Q: What is the target?

A: It is a Lacal_2735 family protein from Flavobacteriaceae, or possibly one domain of it. All structures and binding outcomes here are a model's predictions, not measurements.

Q: The target sequence is: MENDELKNIRSWFGSLPEKRKFEIHQAARLTYNSCAIEGNSLSENETFNLIVSELYKREVGKSNKNEKSR

The starting nanobody, numbered sequentially along its chain, is: QVQLVESGGGLVQPGGSLRLSCAASGFTALDFDSLTMGWFRQAPGQGLEAVAAINVNKGTTYYADSVKGRFTISRDNSKNTLYLQMNSLRAEDTAVYYCAAIIIYSDQPGWIKLYWGQGTLVTVSS

Where do they meet?

A: On a largely helical site. The binder's CDR3 loop covers target R10, F13, H25, N45 and F48, CDR1 and CDR2 meet target E18 and F22, and the framework reaches target Q26 and R29.

Q: What do the binder changes T36N, Y62W and Y105E do?

A: T36 in CDR1 hydrogen-bonds to target E18 and touches F22, Y62 in CDR2 rests against target E18 and K19, and the backbone of Y105 in CDR3 bonds to target R10. Predicted affinity decreases, so the start remains the parent sequence. No reliable pose emerges, and no single change can be blamed.

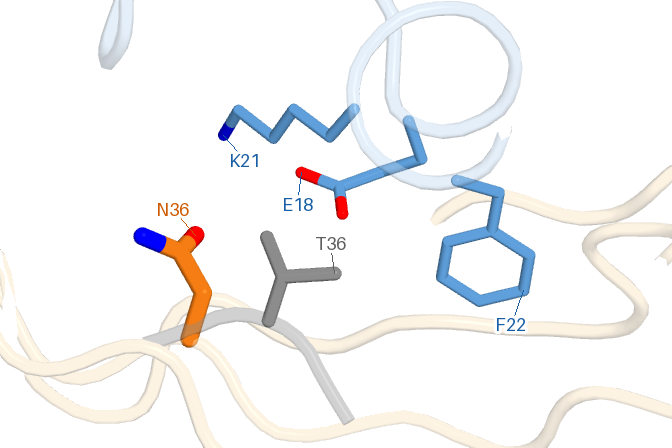
T36N, with the old side chain gray, the new one orange, and target E18, K21 and F22 blue. Here and below, any dashes link polar atoms that lie close in one sampled model; some don't hold up in repeat predictions, and the text doesn't count them.

Q: What about Y62N, I102V and L114I?

A: Y62 meets target E18 and K19. In CDR3, I102 touches target F13, K21, F22 and H25, while L114 touches target H25, N45 and F48. Computed binding is about level, and the parent sequence stays. The pose differs, however: N62 meets target L30, V102 grazes target T31 and I114 meets target E54, so this step says little about the original interface.

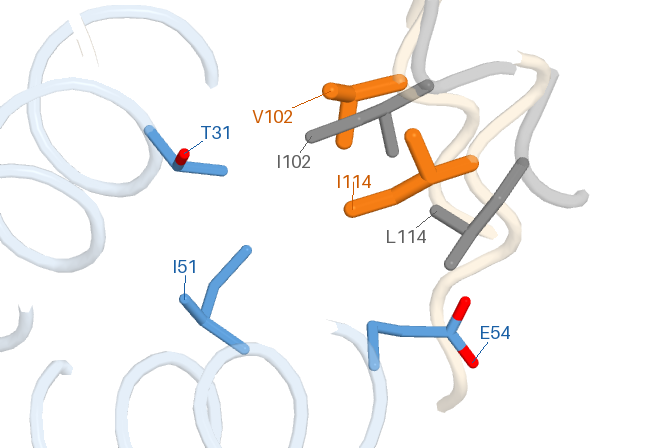
L114I and I102V near target T31, I51 and E54, with the old binder laid onto the new pose.

Q: And K113A alone?

A: This CDR3 lysine only brushes target N45. Computed binding goes down, and the change is dropped. The variant has no dependable pose, which so faint a contact does not explain.

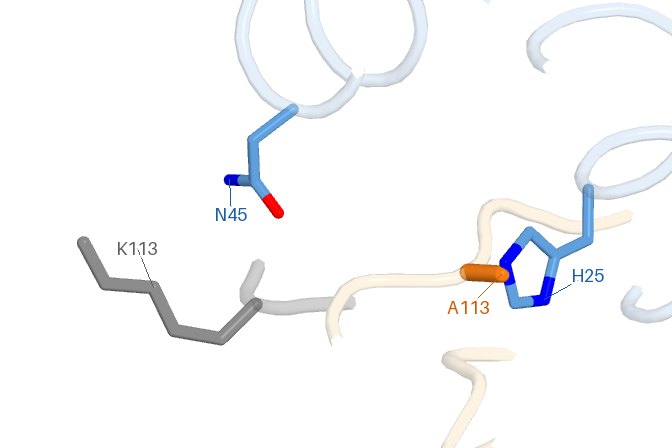
K113A laid onto the earlier pose, near target H25 and N45.

Q: What happens with L114D?

A: The leucine lies against target H25, N45 and F48, its backbone bonded to N45. Predicted affinity increases, making this the parent sequence. Aspartate hydrogen-bonds to H25 and N45 and still touches F48, which binder I102 now reaches too. Those polar partners probably outweigh repulsion from nearby target E44.

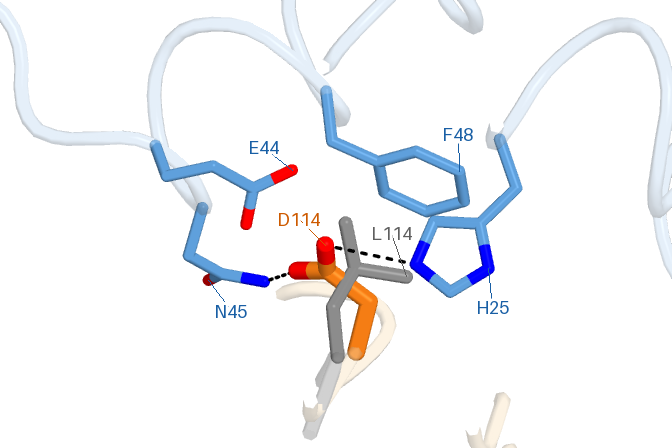
L114D beside target H25, E44, N45 and F48.

Q: How does I102F fare?

A: I102 sits among target F13, K21, F22, H25 and F48. Predicted affinity decreases sharply, and the binder cannot be placed reliably. The ring may be too bulky for this largely aromatic pocket, and isoleucine stays.

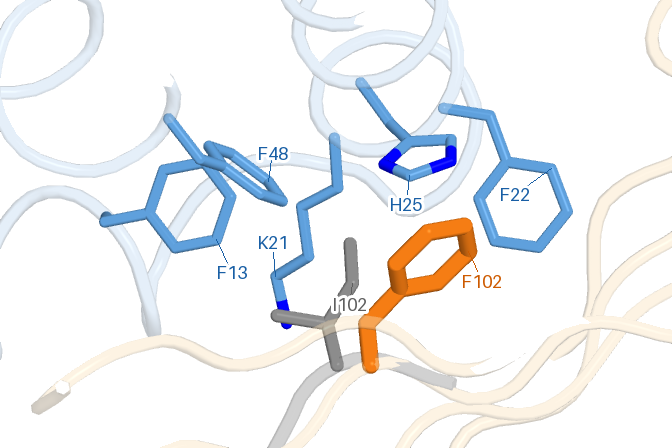
I102F among target F13, K21, F22, H25 and F48.

Q: What of T36S, T60S and D114H?

A: T36 contacts target E18 and F22, T60 in CDR2 grazes E18, and D114 bonds to target H25 and N45. Computed binding holds about steady, so none is kept. The serines preserve the threonines' contacts, while histidine bonds to H25 and touches target E44, N45 and F48. Small gains and losses elsewhere may cancel.

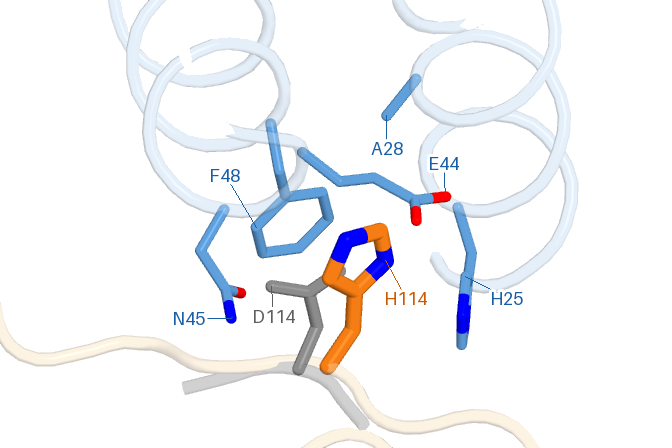
D114H beside target H25, E44, N45 and F48.

Q: And T36R, I104E and I112S?

A: T36 bonds to target E18. In CDR3, I104 touches target R10, and I112 lies against target R10, F13 and F48. Computed binding goes down steeply, with no trustworthy pose, and all are discarded. Serine may give up hydrophobic packing, though either new charge could also matter.

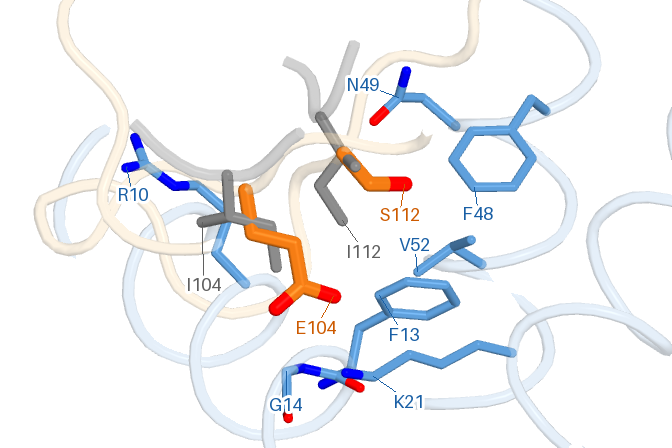
I112S and I104E laid onto the earlier pose, near target R10, F13 and F48.

Q: What does I102T do?

A: The isoleucine fills the pocket lined by target F13, F22 and F48. There is a large decrease in predicted affinity, so the parent sequence stands. The pose is uncertain; threonine is probably too small and polar for those rings.

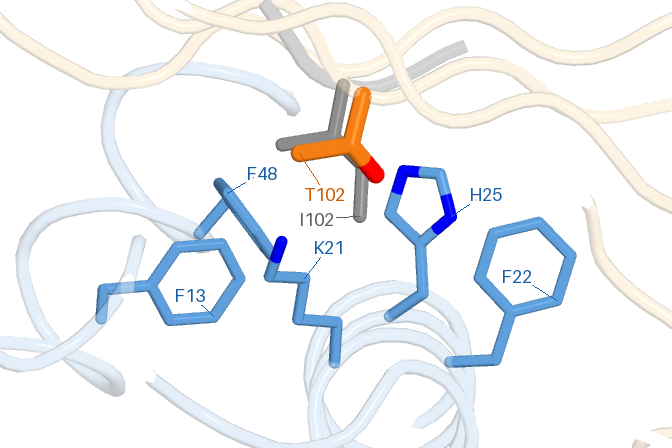
I102T among target F13, K21, F22, H25 and F48.

Q: And I102V by itself?

A: The isoleucine occupies that same pocket. Predicted affinity again decreases greatly, with no reliable pose, and valine is rejected. It is hydrophobic and just one carbon smaller, so with phenylalanine also losing, exact size and shape seem to matter.

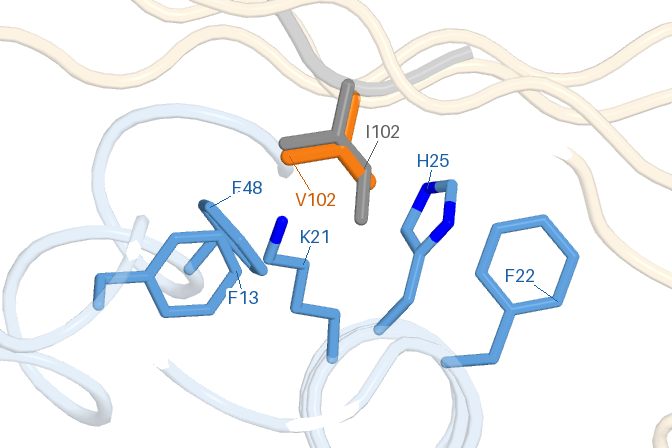
I102V among target F13, K21, F22, H25 and F48.

Q: What comes of I102M, I112Q and D114H?

A: I102 fills its pocket, I112 touches target R10, F13 and F48, and D114 bonds to target H25 and N45. Computed binding goes down, and nothing carries forward. Methionine keeps the pocket contacts, histidine still bonds to H25, and glutamine gains target V52 but loses R10 and a backbone bond to N45. A polar group against aromatic rings may be costly, but this step does not isolate it.

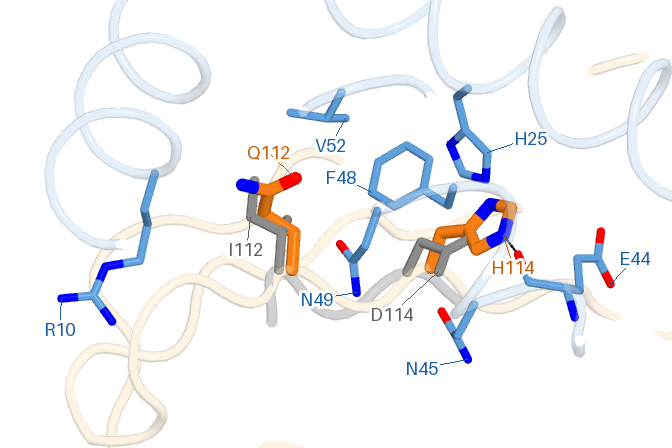
I112Q and D114H near target R10, H25, N45, F48 and V52.

Q: How about I104N, Y105D and W111Q?

A: I104 and the backbone of Y105 contact target R10, while W111, also in CDR3, rests on target N49. Predicted affinity decreases markedly, leaving the parent sequence in place. No clear pose emerges; losing large hydrophobic side chains may unsettle the loop.

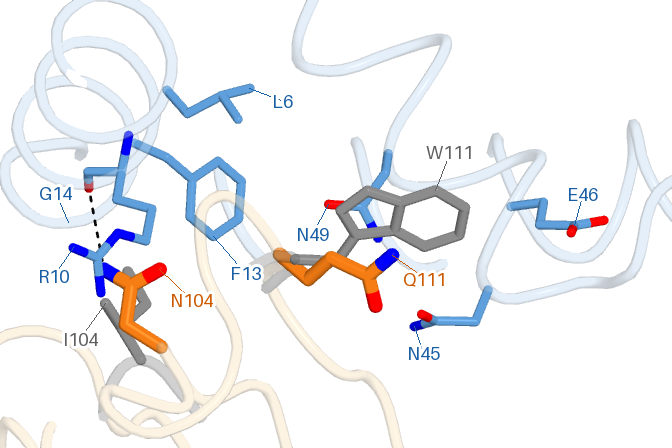
I104N and W111Q near target L6, R10, F13 and N49.

Q: And L30S, T36S and Y105P?

A: Binder L30 in CDR1 has no lasting contact, T36 meets target E18 and F22, and Y105 makes its backbone bond to target R10. Computed binding goes up, and this becomes the parent sequence. S30 stays free, S36 adds a hydrogen bond to target K21, and P105 keeps the R10 bond, joined by the backbone of binder G110. Binder A50 loses target F22, and I102 loses target F48. Proline may steady the loop, but the credit cannot be divided.

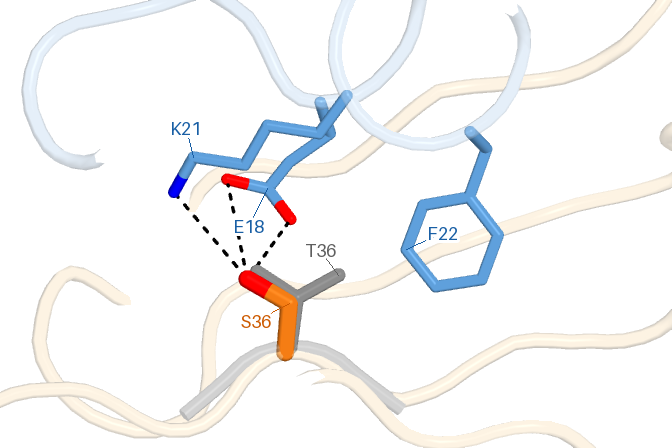
T36S beside target E18, K21 and F22.

Q: What follows from S36E, S106D and I112S?

A: S36 bonds to target E18 and K21, S106 in CDR3 skims target R10, and I112 covers target R10, F13 and F48. Predicted affinity decreases heavily, without a dependable pose, so these are dropped. Repulsion from E18 and lost hydrophobic packing are both plausible.

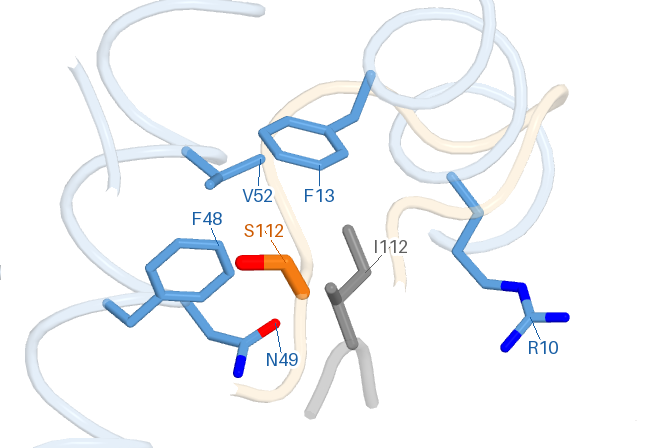
I112S laid onto the earlier pose, near target R10, F13 and F48.

Q: What about T28N?

A: T28 in CDR1 makes no persistent target contact. Computed binding is essentially unchanged, and threonine stays. Asparagine makes none either, which probably explains this, although binder Q108 gains a backbone bond to target R10.

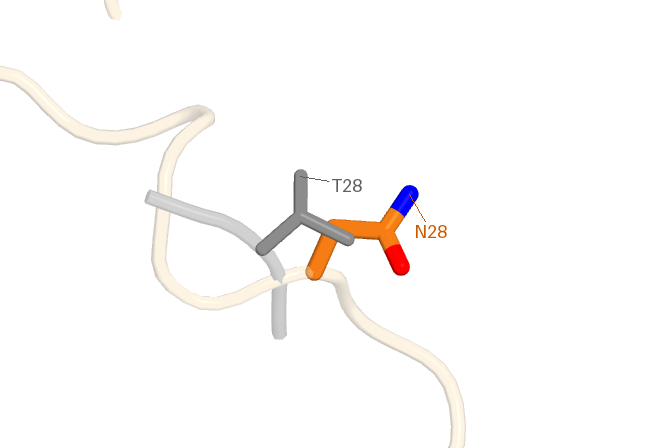
T28N, with no target residue close enough to draw.

Q: And N55F, I102L and D114M?

A: N55 in CDR2 hydrogen-bonds to target E18, I102 sits against target F13, K21, F22 and H25, and D114 bonds to target H25 and N45. Computed binding goes far down, and the parent sequence stands. The pose is unresolved, but phenylalanine and methionine are unlikely to replace those bonds, and leucine may fit the pocket poorly.

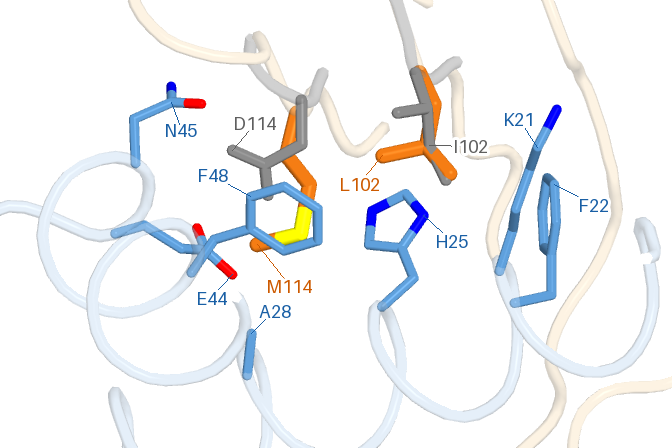
D114M and I102L near target F22, H25, N45 and F48.

Q: What do Q108P, I112L and D114N do?

A: Q108 in CDR3 grazes target R10, I112 touches target R10, F13 and F48, and D114 bonds to target H25 and N45 near E44. Predicted affinity increases, giving a new parent sequence. P108 has no stable contact, L112 adds target V52, and binder I102 regains F48. N114 bonds to N45 and touches H25 and F48. Broader packing and relief of repulsion from E44 may both contribute.

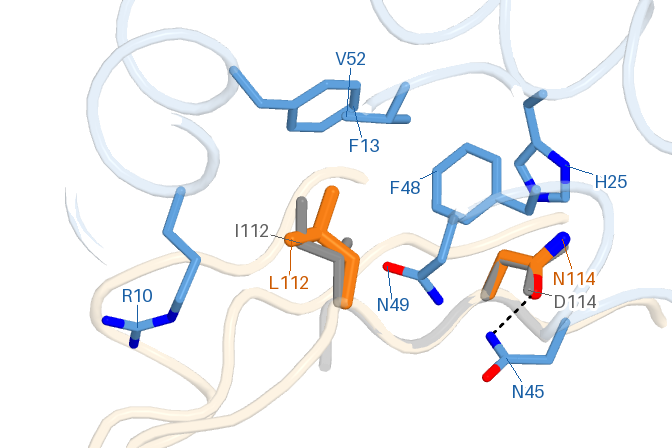
I112L and D114N near target F13, H25, N45, F48 and V52.

Q: How do N55H, I104L and L112D fare?

A: N55 bonds to target E18, I104 touches target R10 and F13, and L112 covers target R10, F13, F48 and V52. Computed binding goes down sharply, and none is kept. H55 touches E18 without bonding, L104 loses R10, and D112 retains only a backbone bond to target N45. A charge probably suits that hydrophobic patch badly, though the other losses may count too.

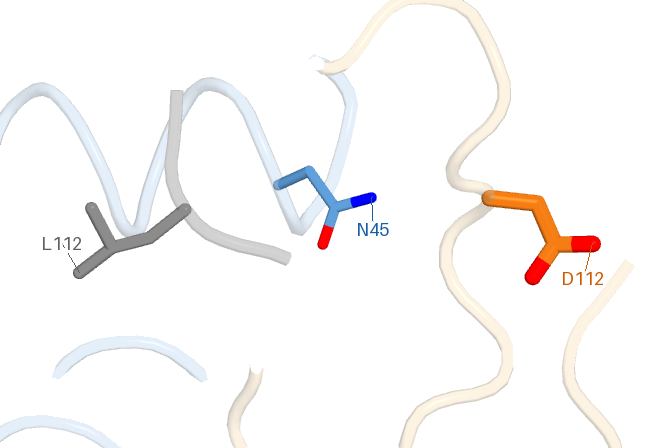
L112D near target N45, with the old binder laid onto the new pose.

Q: Which design is best overall?

A: The one carrying L30S, T36S, Y105P, Q108P, I112L and L114N. Its predicted affinity is far above the start's, and its interface is modelled with confidence.

Its sequence is: QVQLVESGGGLVQPGGSLRLSCAASGFTASDFDSLSMGWFRQAPGQGLEAVAAINVNKGTTYYADSVKGRFTISRDNSKNTLYLQMNSLRAEDTAVYYCAAIIIPSDPPGWLKNYWGQGTLVTVSS

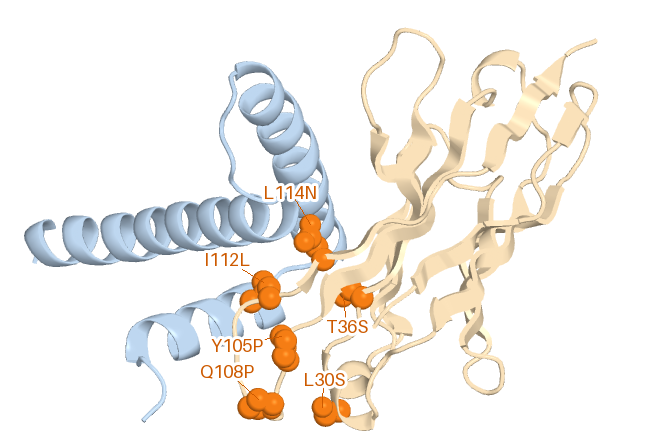
The final complex, with the target pale blue, the binder pale orange and side chains that differ from the start as orange spheres.

Q: What does this target want from a binder?

A: The predictions favor a hydrophobic CDR3 core with polar edges. Isoleucine at binder position 102 has the clearest support, since larger, smaller and polar single replacements all sharply lower computed binding. Position 114 appears to prefer a hydrogen-bonding side chain facing target H25 and N45, perhaps best uncharged beside target E44.

With less certainty, because changes come in groups, the predictions favor leucine or isoleucine at binder 112 against target F13 and F48, and small polar residues at binder 36 and 55 facing target E18. They also favor keeping binder I104, W111 and the loop's backbone bonds to target R10. Framework F40, L48 and W116 support the modelled interface but are untested. What they disfavor is reshaping position 102, putting polar or charged groups at 112, adding long charged side chains at 36, or trimming K113 to alanine.